Interviewer: The target is a putative transposase from Actinomycetes, possibly a single domain of it: MASPLWGHFGWLRSRTPIISVHFPGVGPVDAPNKLWVADITYISTSQGWVYAAFVLDAFSREIVGWQITNHMRASLARDALDMGLSARLRAGEDVSGLIHHSDRGVQYRSIVYGETLAESDVVASVGSRGDSYDNAMAEALNSVFKAELIDRQIWPSLTDVLVESSRWIGWYNSRRLHSSVDYRPPREVHQDWTKRQAQAA

The starting minibinder is: QELSSLFDDSFLEALKKFFDKYKKASGLEPKDFTEEELLSDENRLVLQGFRQLIEQEEYSDLFSKESLEKFKEYLRRR

The two are predicted to dock like this:
């Protein structure tokens, strides 16, 4: 019996890891689930540092996965990725050939050689040259998260961070408008694309 | 509701407390959810927040590793 692992639900396959280079300005990503960019940011609380890992779809700007913990073990990044992959599986979406990119080589390298990526045909990209546009996108998300939520209050504990982050992420995906995608919220950008594919078929 | 058949009362009480804190922060009234309501896009985010909370080492004496893994599986499948 396969154990109920974070990435075990048929998402892992045995594949040769590929480190991809995505050059800035080479061309826009034209569909969801083609490029996910990931980064980790830090939150000060009265009980010490906590760390937030975000996974962002480069096409829609949707936060597809997130994890906030008081450690920087590989599971921080891995669980954020697994959240996004699991949600796409439940929705019946294709993630084959998805590139998961991060500049955090140590944390994300374990994902490349771990179980999460092999079963889903996801291609890891870690710390590659020419990906500064992708870095800017992830850093912009971190900056907005900090400015709009984290820097607005003193955090007593991880629980408070988790509760309020759940609220903010929900609002970000469903309501927050982005000029880069014609002033639409991320979830609408994804849904509009899905609708256009159904009409073109 | 289906959660009540999968998890014991102490687990369900902890989940309810987390949801009540979320609703209080949102200015919403406490209420019980049907399973369909609980699995809405918004409430899934809250469930994921609870999952992350109970994964902390300080909660290892309150919830078994088996209960945690069952909850993670529930979130993946439903």
């Amino acid at each position: 019996m396969a154990s109920p692992l974070w990435g075990h639900f048929g998402w892992l396959r045995s594949r040769t890891p590929i480190i991809s280079v995505h050059f800035p300005g080479v061309g826009p990503v034209d569909a969801p689930n083609k490029l996910w960019v990931a980064d980790i940011t830090y939150i000060s609380t009265s009980q010490g540092w906590v760390y937030a890992a975000f996974v962002l779809d480069a096409f829609s700007r949707e936060i597809v996965g997130w994890q906030i913990t008081n450690h920087m073990r590989a599971s921080l990044a891995r669980d954020a990725l697994d959240m996004g992959l699991s949600a796409r599986l439940r929705a019946g979406e294709d993630v084959s050939g998805l590139i998961h990119h991060s500049d955090r080589g140590v944390q994300y390298r374990s994902i490349v050689y771990g179980e999460t990526l092999a079963e889903s045909d996801v291609v890891a990209s870690v710390g590659s040259r020419g990906d500064s546009y992708d870095n800017a996108m992830a850093e912009a998300l971190n900056s907005v998260f900090k400015a709009e939520l984290i820097d607005r209050q003193i955090w007593p504990s991880l629980t408070d961070v988790l509760v309020e982050s759940s609220r903010w992420i929900g609002w970000y995906n469903s309501r927050r408008l982005h000029s880069s995608v014609d002033y639409r919220p991320p979830r609408e950008v994804h849904q509009d694309w899905t609708k256009r594919q159904a009409q073109a078929a | 509701q289906e959660l009540s058949s999968l998890f014991d009362d102490s687990f369900l009480e902890a989940l309810k407390k987390f949801f009540d804190k979320y609703k209080k922060a949102s200015g919403l009234e406490p209420k019980d959810f049907t399973e369909e309501e609980l699995l809405s896009d918004e409430n899934r985010l809250v469930l994921q927040g609870f999952r992350q909370l109970i994964e902390q080492e300080e909660y290892s004496d309150l919830f078994s590793k088996e209960s945690l893994e069952k909850f993670k599986e529930y979130l993946r499948r439903r």

Designer: All structures and binding effects discussed here come from computational prediction rather than measurement.

Interviewer: What happens with S26Q and E55K?

Designer: The pair is predicted to weaken binding greatly. Binder Ser26 only grazes target Arg167, while binder Glu55 hydrogen-bonds to target Gln67 near the negative Asp79. Lysine might seem a better neighbor for that charge, but the variant has no reliable placement, so the cause is unclear.

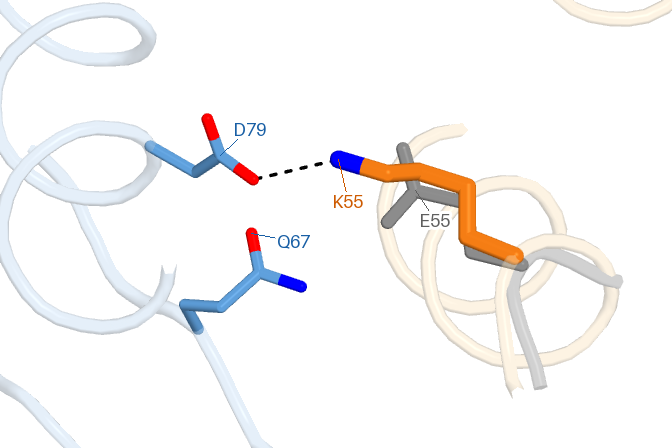
E55K beside target Gln67 and Asp79, with the old side chain gray, the new one orange and target residues blue. Each close-up shows one of several predicted models, with close polar atoms joined by dashes; some don't hold up in repeat predictions, and the text doesn't count them.

Interviewer: What about S26D, R51I and R78E?

Designer: This variant is predicted to bind far worse, with no dependable pose. Isoleucine cannot make binder Arg51's hydrogen bond to target Gln67, which may matter more than the faint contacts of binder Ser26 and Arg78.

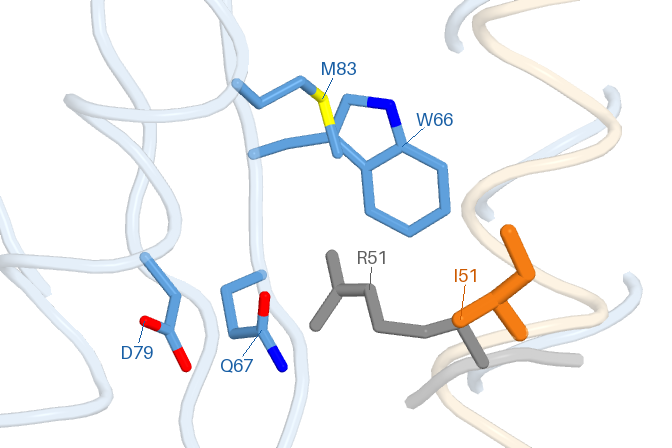
R51I with target Trp66, Gln67, Asp79 and Met83.

Interviewer: And R44L, Q56E and L75R?

Designer: They are predicted to be very harmful. Removing binder Arg44 should ease repulsion with target Arg90, but L75R adds a positive charge where the binder's backbone bonds to that same residue. Q56E puts a charge against greasy target Leu158. Both are only suspects, since the pose is uncertain.

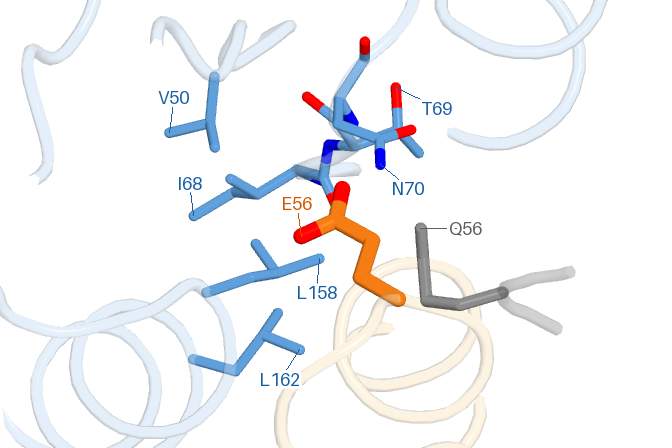
Q56E near target Asn70 and Leu158, with the variant laid onto the parent's pose.

Interviewer: Next come A25Y, S26D and E73L.

Designer: Binding is predicted to weaken. None of the new side chains holds a contact, and the light touches of binder Ala25 and Ser26 on target Arg167 disappear. Binder Arg76 gains a hydrogen bond to target Ser86, while binder Leu45 loses its backbone bond to target Ser166.

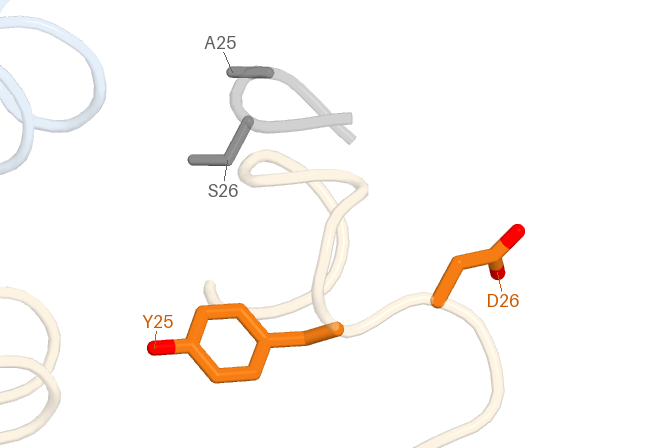
A25Y and S26D, with the old binder laid onto the new pose and no target residue close enough to draw.

Interviewer: How do Q48G, G49L and R77D fare?

Designer: They are predicted to be severely harmful, leaving no credible pose. In binder helix 3, glycine removes Gln48's packing against target Met83, and leucine may crowd the space between Gly49 and target Trp66, Leu162 and Ser166. Binder Arg77 has only a marginal contact to lose.

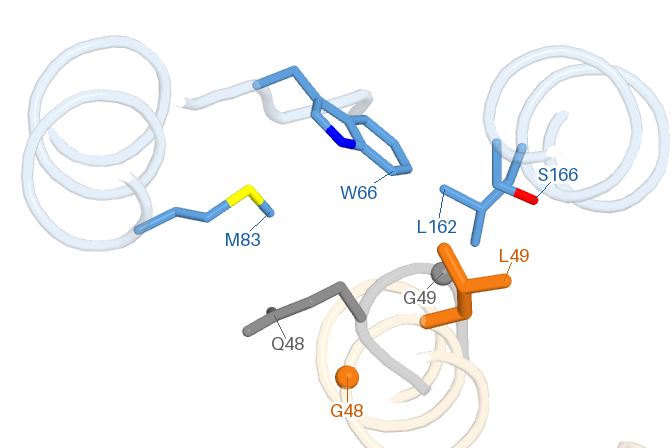
G49L and Q48G with target Trp66, Met83, Leu162 and Ser166.

Interviewer: Then S26D, Q52Y and R77Y?

Designer: That design is predicted to bind much more weakly, and its placement is unresolved. Binder Gln52 hydrogen-bonds to the backbone of target Trp66 and Ile68 and nestles against Leu162. An amide can both donate and accept at a strand's edge, and a bulky tyrosine probably cannot copy that fit.

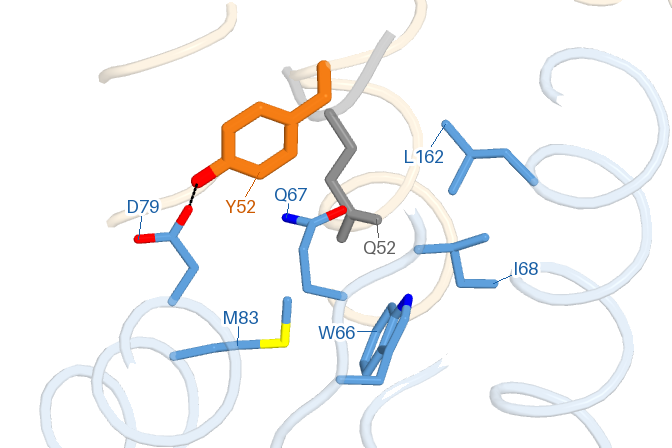
Q52Y with target Trp66, Gln67, Ile68 and Leu162.

Interviewer: What do D41E, R44Q and R76D do?

Designer: Predicted binding is far worse. Binder Glu41 and Asp76 form salt bridges with target Arg187 and Arg90, respectively, and Gln44 holds no contact. However, binder Arg76's bridge to target Asp82 goes, as do the backbone bonds of binder Leu45 and Leu75. The new charge pairs apparently fail to compensate.

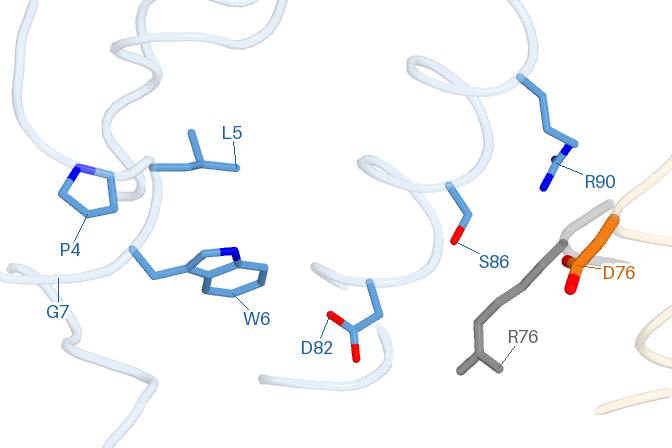
R76D with target Asp82, Ser86 and Arg90.

Interviewer: What about S26N with R51G?

Designer: Together they are predicted to weaken binding. Binder Asn26 rests against target Arg167 and hydrogen-bonds to it, but Gly51 gives up the bond to target Gln67. Glycine also tends to loosen a helix, so the cost at 51 plausibly outweighs the gain.

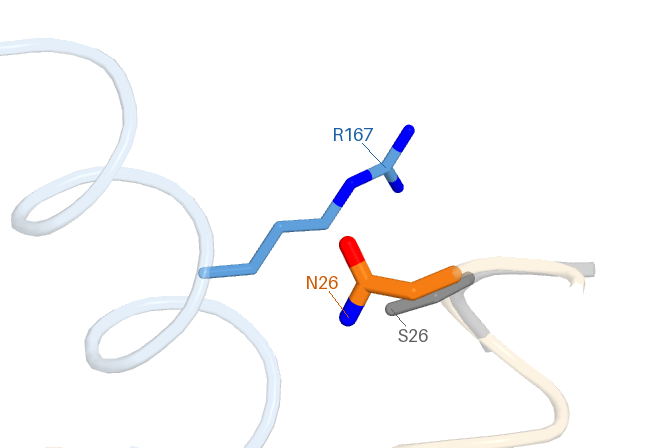
S26N beside target Arg167.

Interviewer: And S26G, R51L and L53A?

Designer: The set is predicted to be highly harmful. Binder positions 26 and 51 lose touch with the target, and Ala53 hardly reaches target Thr159 and Leu162, which leucine covers. Binder Leu45 also loses its hold on target Ser166 and Ile169. Thinner hydrophobic packing may contribute.

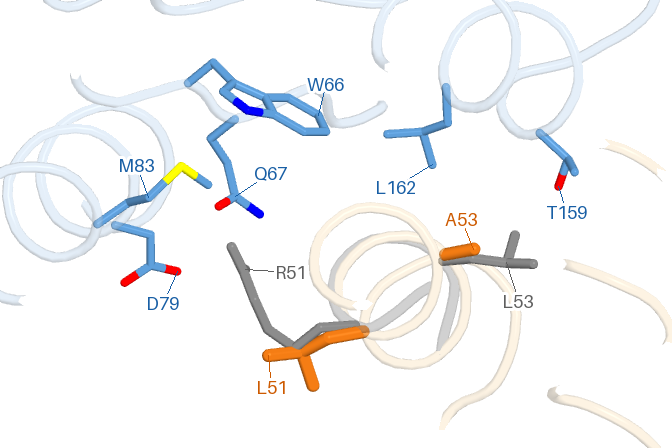
L53A and R51L with target Gln67, Thr159 and Leu162.

Interviewer: How about K17E and G49A?

Designer: These are predicted to strengthen binding, and both enter the parent sequence. Binder position 17 has no lasting contact either way, but Ala49 now sits against target Leu162. Binder Gln48 gains packing with target Trp66, and binder Gln52 a hydrogen bond to target Gln67, although binder Leu45's backbone bond goes. A methyl group may fill a small gap and steady the helix, but neither edit is isolated.

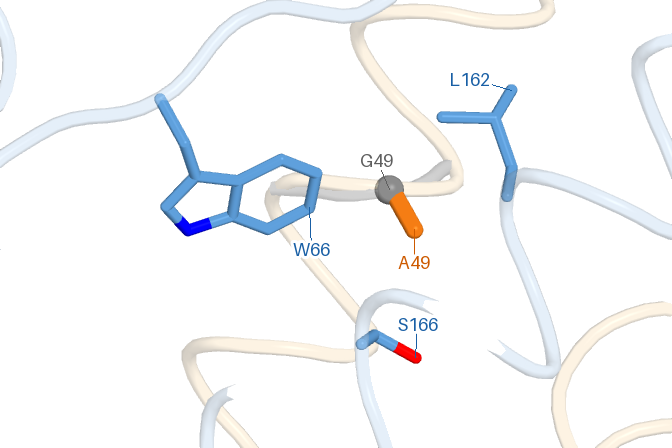
G49A with target Trp66, Leu162 and Ser166.

Interviewer: From that parent, what about S26M, R44E and E58L?

Designer: The variant is predicted to bind worse. Binder Ser26 hydrogen-bonds to target Arg167 in this parent, and methionine offers only packing. Binder Glu44 merely brushes target Arg90 despite its opposite charge, and binder Leu58 holds no contact. Binder Lys21 also loses its salt bridge to target Asp160.

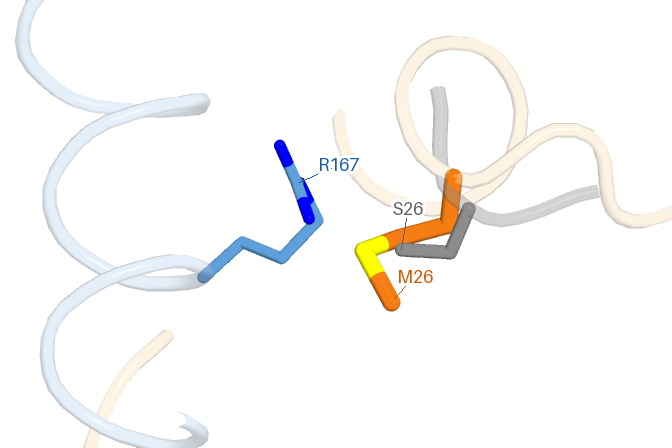
S26M beside target Arg167.

Interviewer: Then R44D, R51G and L68K?

Designer: They are predicted to be harmful. None of the new residues engages the target, and binder positions 51 and 52 both lose hydrogen bonds to target Gln67. That may outweigh the packing gained by binder Phe18 and Gln56.

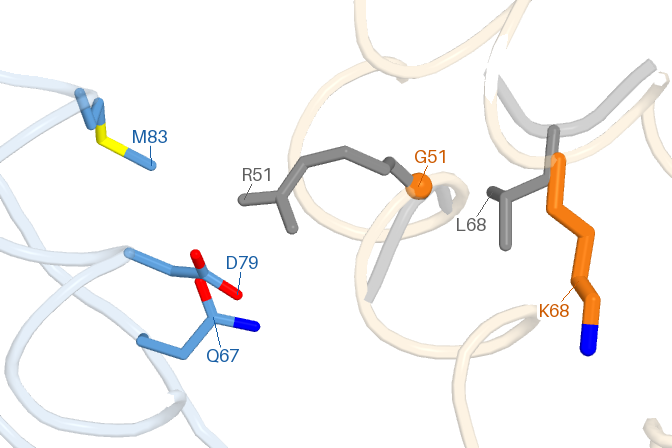
R51G and L68K with target Gln67, Asp79 and Met83.

Interviewer: What follows from R44K, L45R and L75A?

Designer: Binding is predicted to weaken sharply, with no trustworthy pose. Binder Leu45 lies against target Trp66 and Ile169, a greasy patch likely to disfavor arginine. Binder Lys44 keeps the positive charge near target Arg90, and binder Leu75's bond there uses backbone atoms that alanine retains.

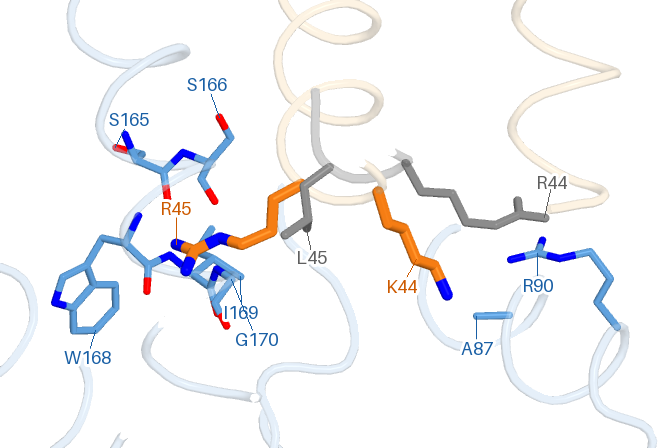
L45R and R44K near target Arg90 and Ile169, with the variant laid onto the parent's pose.

Interviewer: And R51S, R76Y and R78Y?

Designer: This combination is predicted to bind more weakly. Binder Tyr76 leans on target Met83 and Ser86 but cannot keep the salt bridge to Asp82, while binder Tyr78 only skims target Arg90. Binder positions 51 and 52 again lose their bonds to target Gln67. Aromatic packing seems a poor exchange for these polar links.

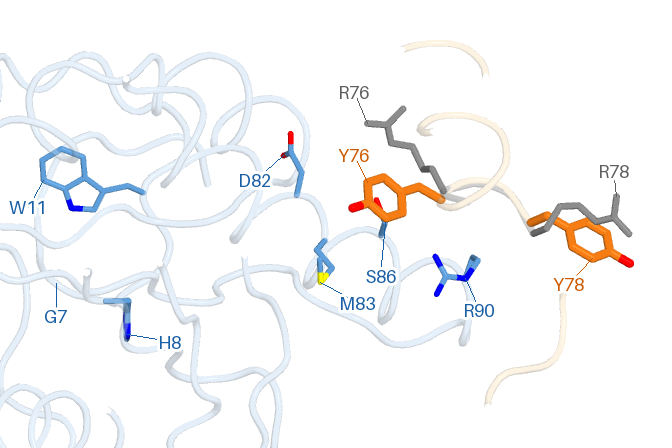
R76Y and R78Y with target Asp82, Met83, Ser86 and Arg90.

Interviewer: What about R44S, A49Q and E55K?

Designer: They are predicted to be very harmful, and no clear pose emerges. Removing the like charges of binder Arg44 and Glu55 does not rescue the design. Glutamine may be too large where binder Ala49 meets target Leu162, consistent with the earlier leucine.

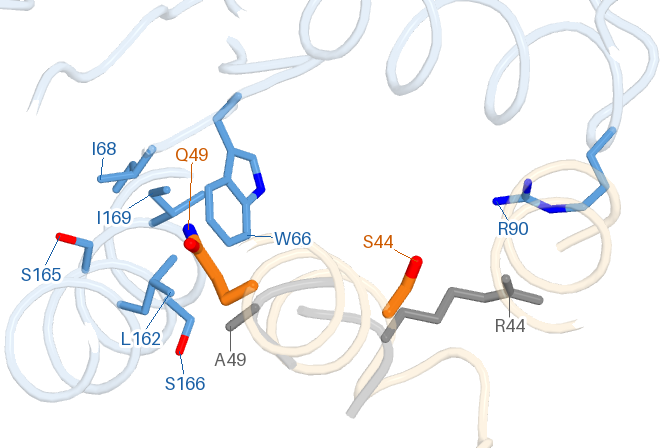
A49Q and R44S near target Trp66, Arg90 and Leu162, with the variant laid onto the parent's pose.

Interviewer: How do D20N, L45P and V46P fare?

Designer: The design is predicted to bind more tightly, so all three carry forward. Binder Pro45 rests on target Ser166 in place of leucine's contacts with Trp66 and Ile169. Binder Pro46 grazes that serine, and binder Asn20 has no stable contact. Binder Lys21 loses packing and Gln56 a hydrogen bond, so contacts do not explain the gain. Prolines near the start of helix 3 might stiffen it favorably.

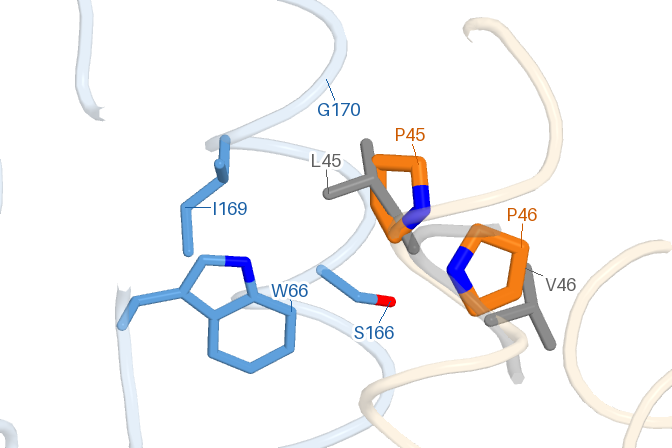
L45P and V46P with target Trp66, Ser166 and Ile169.

Interviewer: Which design is best overall?

Designer: That one, with K17E, D20N, L45P, V46P and G49A, and a confidently predicted interface: QELSSLFDDSFLEALKEFFNKYKKASGLEPKDFTEEELLSDENRPPLQAFRQLIEQEEYSDLFSKESLEKFKEYLRRR

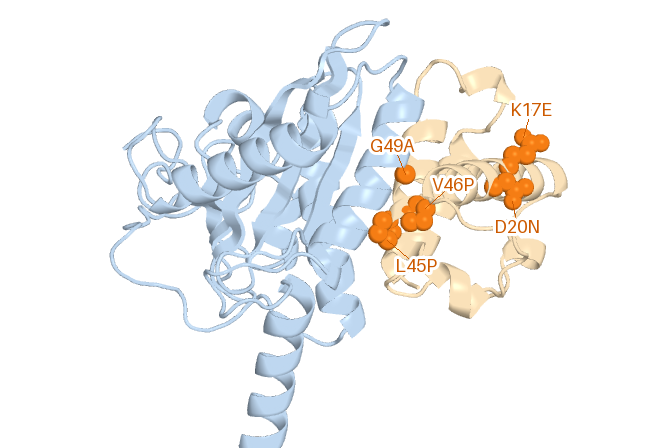
The final complex, with the target pale blue, the binder pale orange and side chains that differ from the start as orange spheres.

Interviewer: What does this target want from a binder?

Designer: The predictions favor a closely fitted helix 3. It offers Gln52's amide to the backbone of target Trp66 and Ile68, Arg51's hydrogen bond to target Gln67, and Gln48's packing against target Trp66 and Met83. Small Ala49 and hydrophobic Leu53 meet target Leu162, with prolines accepted at 45 and 46.

On the flanks, binder aromatics Phe18 and Tyr22 cover target Val163 and Arg167. Positive binder Lys72 and Arg76 pair with target Asp79 and Asp82, and the binder's backbone at 75 and 76 bonds to target Arg90.

The predictions disfavor designs with bulk at binder positions 49 or 52, arginine at 45, alanine at 53, or replacements for Arg51 or Arg76. Designs removing the apparent charge clashes at 44 and 55 also fare worse. Because edits always come in groups, each single-position preference remains an inference.